Minibinder mutations against a hemerythrin-like domain-containing protein

Target, a hemerythrin-like domain-containing protein from Bacteroidota (possibly a single domain): MQTQVSYLSDLKFNLETWRRELRFHYNEMDSFEEKLEEIAAREFSKSAMIPLEQFQNRINIERDAIAKLKHRCKQKIAILNKLKQNEELEPSYYDAQNTLMDDMRDYIKMHYAFKEEMMNYFLNWLD

Starting minibinder: MTTLEQKIRFWRRALRHSSLAEKLELYARVAGSPDELTEDMRRAILIALAFMIAEDAAEERRRQ

This is the structural model for those sequences.
């Protein structure tokens, strides 16, 4: 049986875990871009360059998504940090939490689908 | 999405270890083959190379 204090600490832990995961995926975007730079330095054919441009665009789209999700996590953590012992969260906090959870699930699905496509591209063009 | 500035930075990083001769050859290849790349990519590569070629030429002059 979970108390309110334990529940609030679970919410905060989940948000902090998401922030750590988003930071890791942001760093992965830098690593992927470095691999695209390696391909760009070596391969100058239409078959390599057209997908390369698409992947470059998708990396930046993901960077923007990560930044927005990190900011939303930070804002929700700030609310929890200010909450007094007997103070209840506003109902809109829980609605926003559910929306954030859905958006994180959608982001995670997009991330791994993108990563699979990019890894296949790397296999084709990197030794 | 990806801005021209971001694309130029990408190509400057990609080509950072290339020699002046290699940059000149790539410039000529890209300028001479407009249908191999999107217009946005072609523009970014040529701008990046123009800056880097000028920088390399200036560096060569300082060593003399």

All structures and outcomes here were computed by a prediction model, and none was measured in an assay.

1. The first variant made Thr2→Leu and Gln6→Glu in the binder. Thr2 had rested on target Gln56 and hydrogen-bonded to Asn57 and Asn60, while binder Gln6 grazed the surface. For binding, the pair was predicted to be detrimental, so the start remained the working design. Leu2 still packed, but its side chain cannot hydrogen-bond; that or the added charge may have mattered.

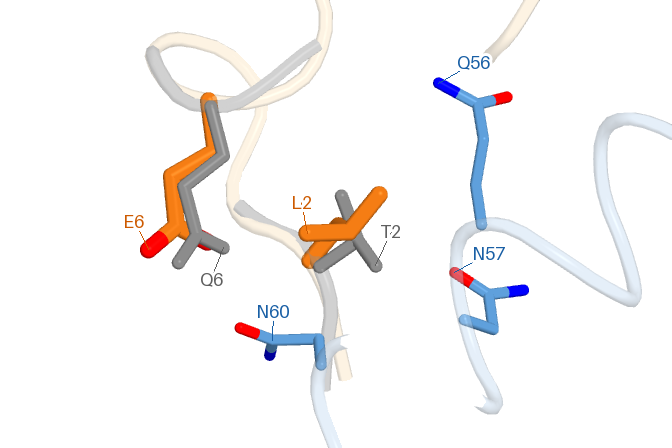
Thr2→Leu and Gln6→Glu near target Gln56, Asn57 and Asn60, with old side chains gray, new ones orange and target residues blue. Only one of the repeated predictions is pictured each time, with dashes for its possible hydrogen bonds; the description keeps to bonds found in a majority of the models.

2. Arg13→Ile and Leu37→Ile replaced an arginine salt-bridged to target Glu37 and a loop leucine touching target Phe44 and Met49. The model reported impaired binding. Both isoleucines kept those neighbors, but the bridge vanished and binder Trp11 left target Phe44, either of which could explain the decline.

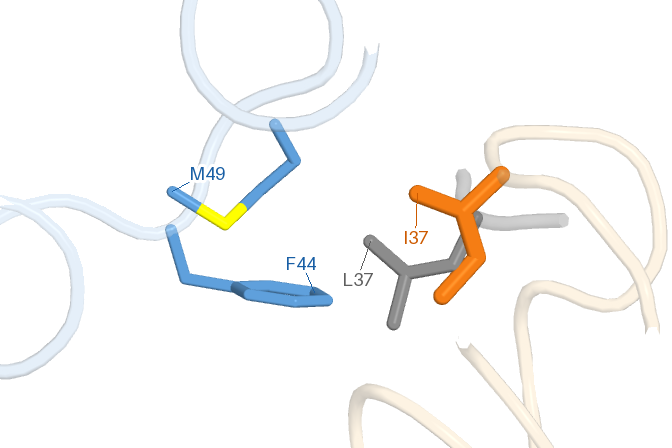
Leu37→Ile beside target Phe44 and Met49.

3. Lys7→His came with Asp40→Phe. The lysine had formed a salt bridge with target Glu53, which the aspartate only brushed. In silico, affinity declined. His7 hydrogen-bonded to target Gln56, binder Thr2 lost its packing there, and Phe40 found no lasting partner. A mostly uncharged histidine probably could not replace the bridge.

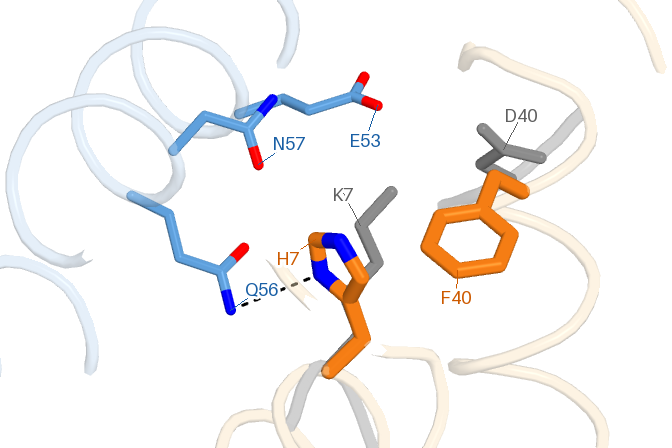
Lys7→His and Asp40→Phe near target Glu53, Gln56 and Asn57.

4. Gln6→Leu and Arg29→Ala changed a peripheral glutamine and an arginine that lay against target Phe44 and hydrogen-bonded to its backbone. Predicted binding came out about equal, and neither mutation was kept. Leu6 packed against target Asn60, perhaps offsetting the lost contacts of binder Arg29 and Thr2, whose hydrogen bonds appeared dispensable here.

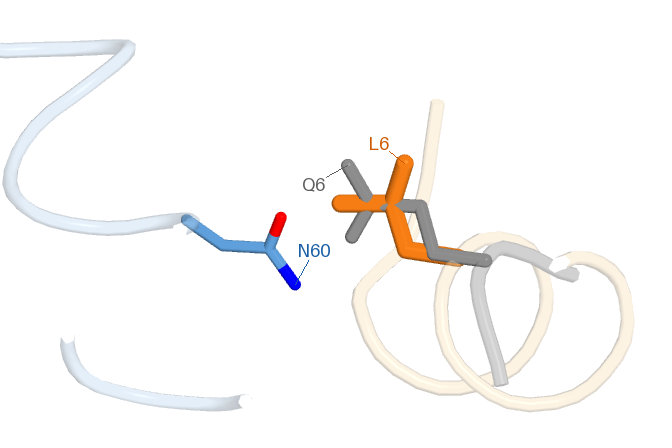
Gln6→Leu beside target Asn60.

5. Phe10→Ser and Arg13→Ala both altered the binder's first helix. Phe10 had covered target Glu33, Leu36, Glu37, Ala40, Leu52 and Gln56, next to the arginine's salt bridge. The pair was predicted to be strongly detrimental, with no reliable placement of the binder. Shortening both side chains plausibly removed central packing and charge pairing together.

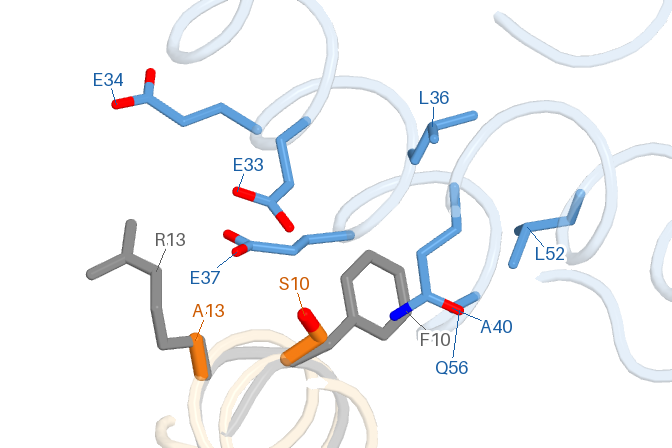
Phe10→Ser and Arg13→Ala, overlaid on the earlier pose, near target Leu36, Glu37, Ala40 and Leu52.

6. Phe10→Thr and Leu37→Val replaced the same ring and the leucine on target Phe44 and Met49. The model indicated severely impaired binding and left the arrangement uncertain. Binder Arg13 was intact this time, suggesting that lost hydrophobic bulk could be enough to undo the interface.

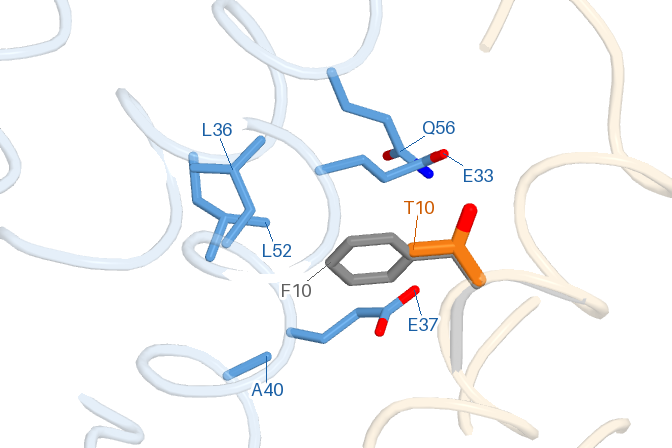
Phe10→Thr, overlaid on the earlier pose, near target Leu36, Ala40 and Leu52.

7. Leu37→His and Met41→Ser changed two residues on target Met49, which also touched Phe44 and Glu53, respectively. Computed affinity fell below that of the working design. His37 kept only Met49, Ser41 hydrogen-bonded to Glu53, and binder Trp11, Val30 and Ile45 all lost Phe44. Polar side chains apparently loosened this hydrophobic cluster.

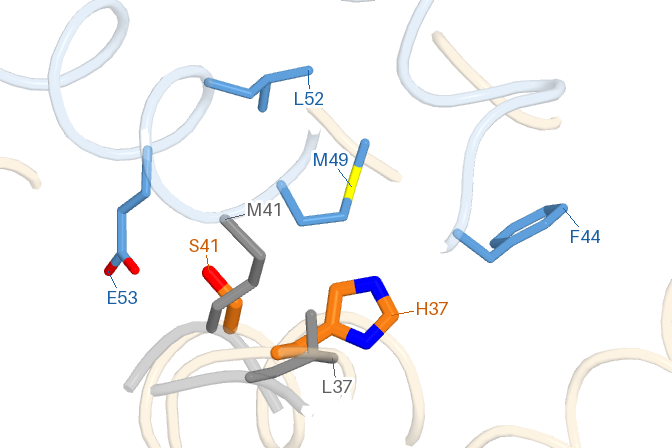
Leu37→His and Met41→Ser near target Phe44, Met49 and Glu53.

8. Arg13→Lys and Ala14→Phe altered neighbors that both lay against target Glu37. Modelled binding came out far weaker, without a trustworthy pose. Lysine preserves the charge, so crowding by the new ring is a plausible cause, though neither mutation was tested alone.

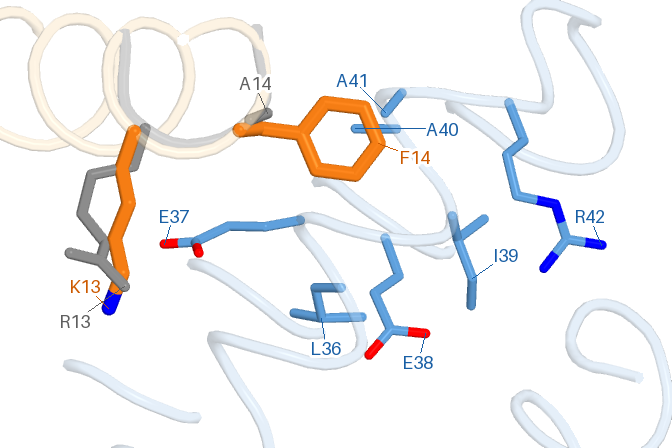
Arg13→Lys and Ala14→Phe, overlaid on the earlier pose, near target Glu37, Ala40 and Ala41.

9. Arg13→Ala returned alongside Glu36→Lys, at a loop position that skimmed target Lys46. The predicted effect on binding was detrimental. Ala13 still touched target Glu37 but had no salt bridge, and Lys36 stayed marginal, near a like charge. The milder decline than in variant 5 suggested that losing binder Phe10 had mattered there.

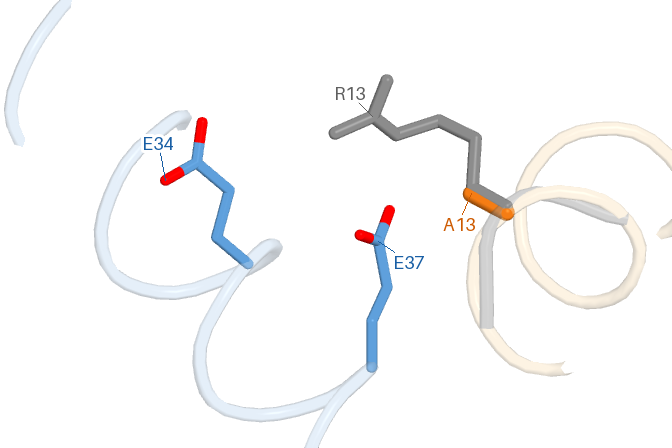
Arg13→Ala beside target Glu34 and Glu37.

10. Lys7→Arg and Glu36→Leu changed the lysine paired with target Glu53 and the glutamate near target Lys46. The model reported improved binding, and both entered the working design. Arg7 kept the bridge and added hydrogen bonds to target Gln56 and Asn57. Binder Leu36 met target Phe44, and binder Arg13 gained a bridge to target Glu34. Arginine's additional hydrogen-bond donors and the more hydrophobic loop may both have helped.

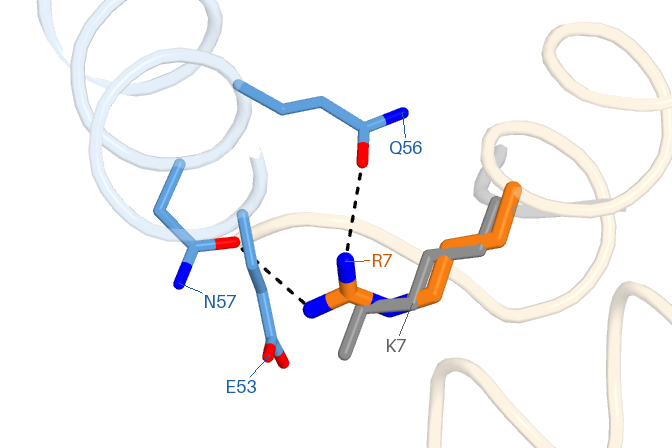
Lys7→Arg beside target Glu53, Gln56 and Asn57.

11. Phe10→Val and Met41→Ile replaced the central ring and a methionine resting on target Glu53. In silico, affinity dropped sharply against the new working design, and no dependable pose emerged. Valine is hydrophobic but was probably too small to span the ring's patch.

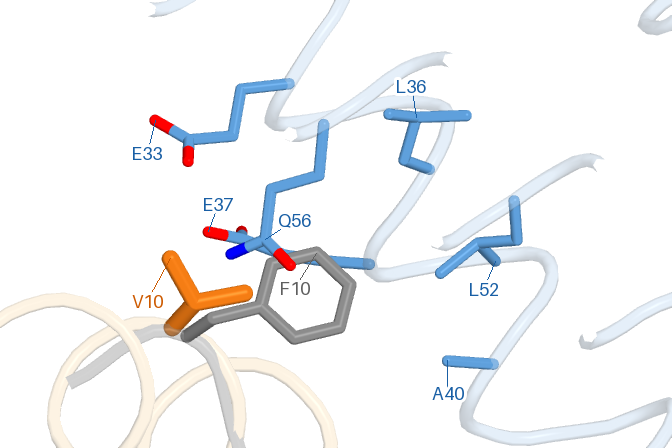
Phe10→Val, overlaid on the earlier pose, near target Leu36, Ala40 and Leu52.

12. Arg13→Gln and Ala14→Ser changed the arginine now bridging target Glu34 and Glu37 and the alanine against Glu37. Predicted binding came out much weaker, with the placement unresolved. Glutamine lacks the charge for either bridge, and serine may have suited a close-packed helical site poorly.

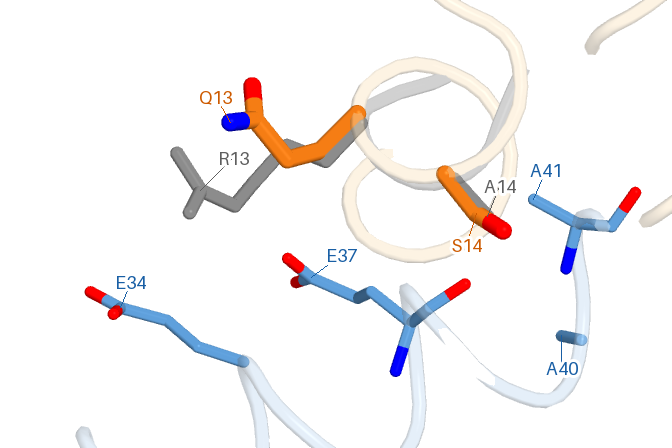
Arg13→Gln and Ala14→Ser, overlaid on the earlier pose, near target Glu34 and Glu37.

13. Arg16→Tyr and Leu36→Glu replaced a loop arginine grazing target Glu37 and the leucine on target Phe44. The pair was computed to be detrimental to binding. Tyr16 made no stable contact, Glu36 left Phe44, and binder Arg7 and Arg13 lost their links to target Gln56 and Glu34, respectively. Binder Met41 regained target Met49, but the result was consistent with position 36 preferring a hydrophobic residue.

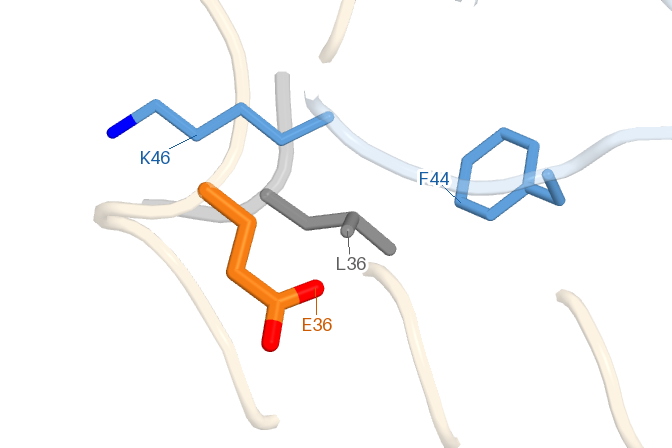
Leu36→Glu near target Phe44 and Lys46.

14. Leu36→Val and Ile45→Thr changed two residues touching target Phe44, from the loop and third helix. The model indicated improved binding, and both were carried forward. Val36 reached target Phe44, Ser45, Lys46 and Met49. Binder Ser33 also met Phe44, while Trp11 and Thr45 no longer did. The shorter valine may have let the loop settle closer, outweighing those losses.

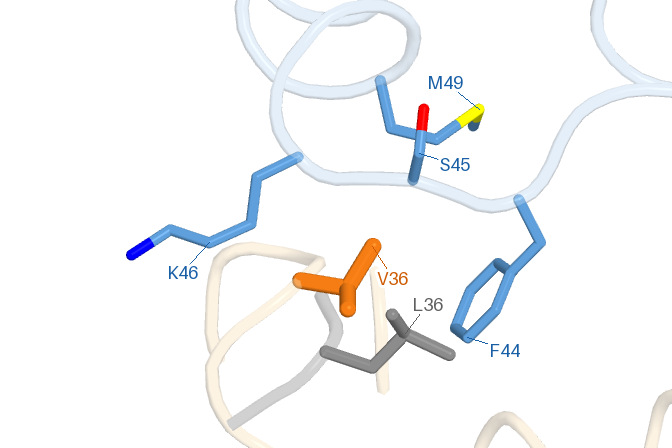
Leu36→Val beside target Phe44, Ser45, Lys46 and Met49.

15. Val30→Ile and Met41→Gln altered residues packed against target Phe44 and Glu53, respectively. Computed affinity declined steeply. Gln41 kept its contact, but binder Ile30 and Ser33 lost Phe44, and Arg7 lost its hydrogen bonds to target Gln56 and Asn57. Binder Gln6 met target Asn60, while binder Arg9 approached the like-charged target Arg63. Such scattered changes suggested that the whole binder had shifted.

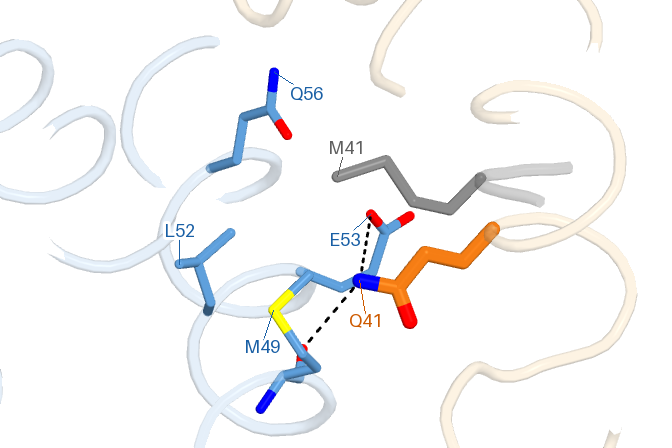
Met41→Gln near target Met49, Leu52, Glu53 and Gln56.

16. Arg7→Met and Phe10→Ile replaced the arginine linking target Glu53, Gln56 and Asn57, along with the central ring. Predicted binding came out far weaker, and the binder could not be placed with confidence. Methionine cannot reproduce that polar network, and isoleucine probably lacked the ring's breadth.

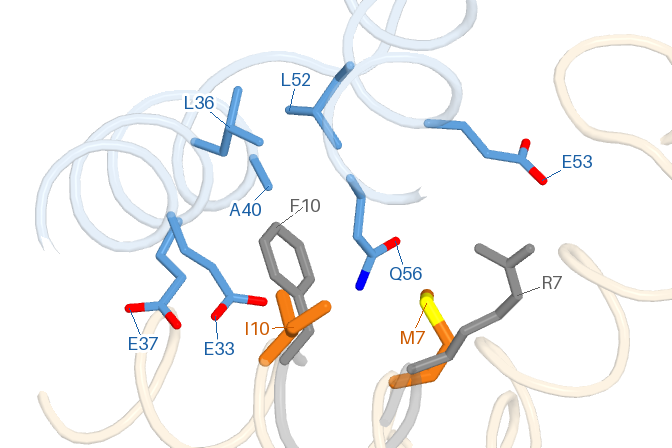
Arg7→Met and Phe10→Ile, overlaid on the earlier pose, near target Leu36, Leu52, Glu53 and Gln56.

The best design was variant 14, carrying Lys7→Arg, Glu36→Val and Ile45→Thr relative to the start. It was predicted to bind far better than the starting design, with a confidently modelled interface.

Final sequence: MTTLEQRIRFWRRALRHSSLAEKLELYARVAGSPDVLTEDMRRATLIALAFMIAEDAAEERRRQ

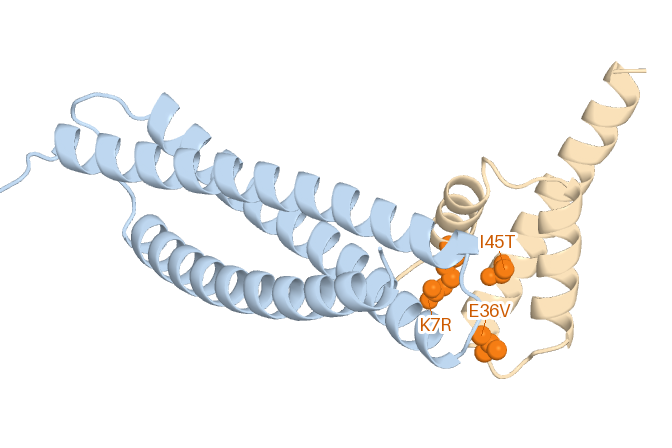
The final complex, with the target pale blue, the binder pale orange and side chains that differ from the start as orange spheres.

The predictions favored a binder whose first helix lays Phe10 across target Leu36, Ala40 and Leu52, flanked by positive charges: Arg7 for target Glu53, Gln56 and Asn57, and Arg13 for target Glu34 and Glu37, with a small alanine at binder position 14. Around target Phe44 and Met49, they favored closely fitted hydrophobic side chains, notably binder Val30, Val36 and Leu37, with Met41 nearby. They disfavored variants that shrank Phe10, neutralized position 7 or 13, enlarged Ala14, or put polar residues at 36, 37 or 41. Because mutations always came in pairs, each single-position preference remains an inference.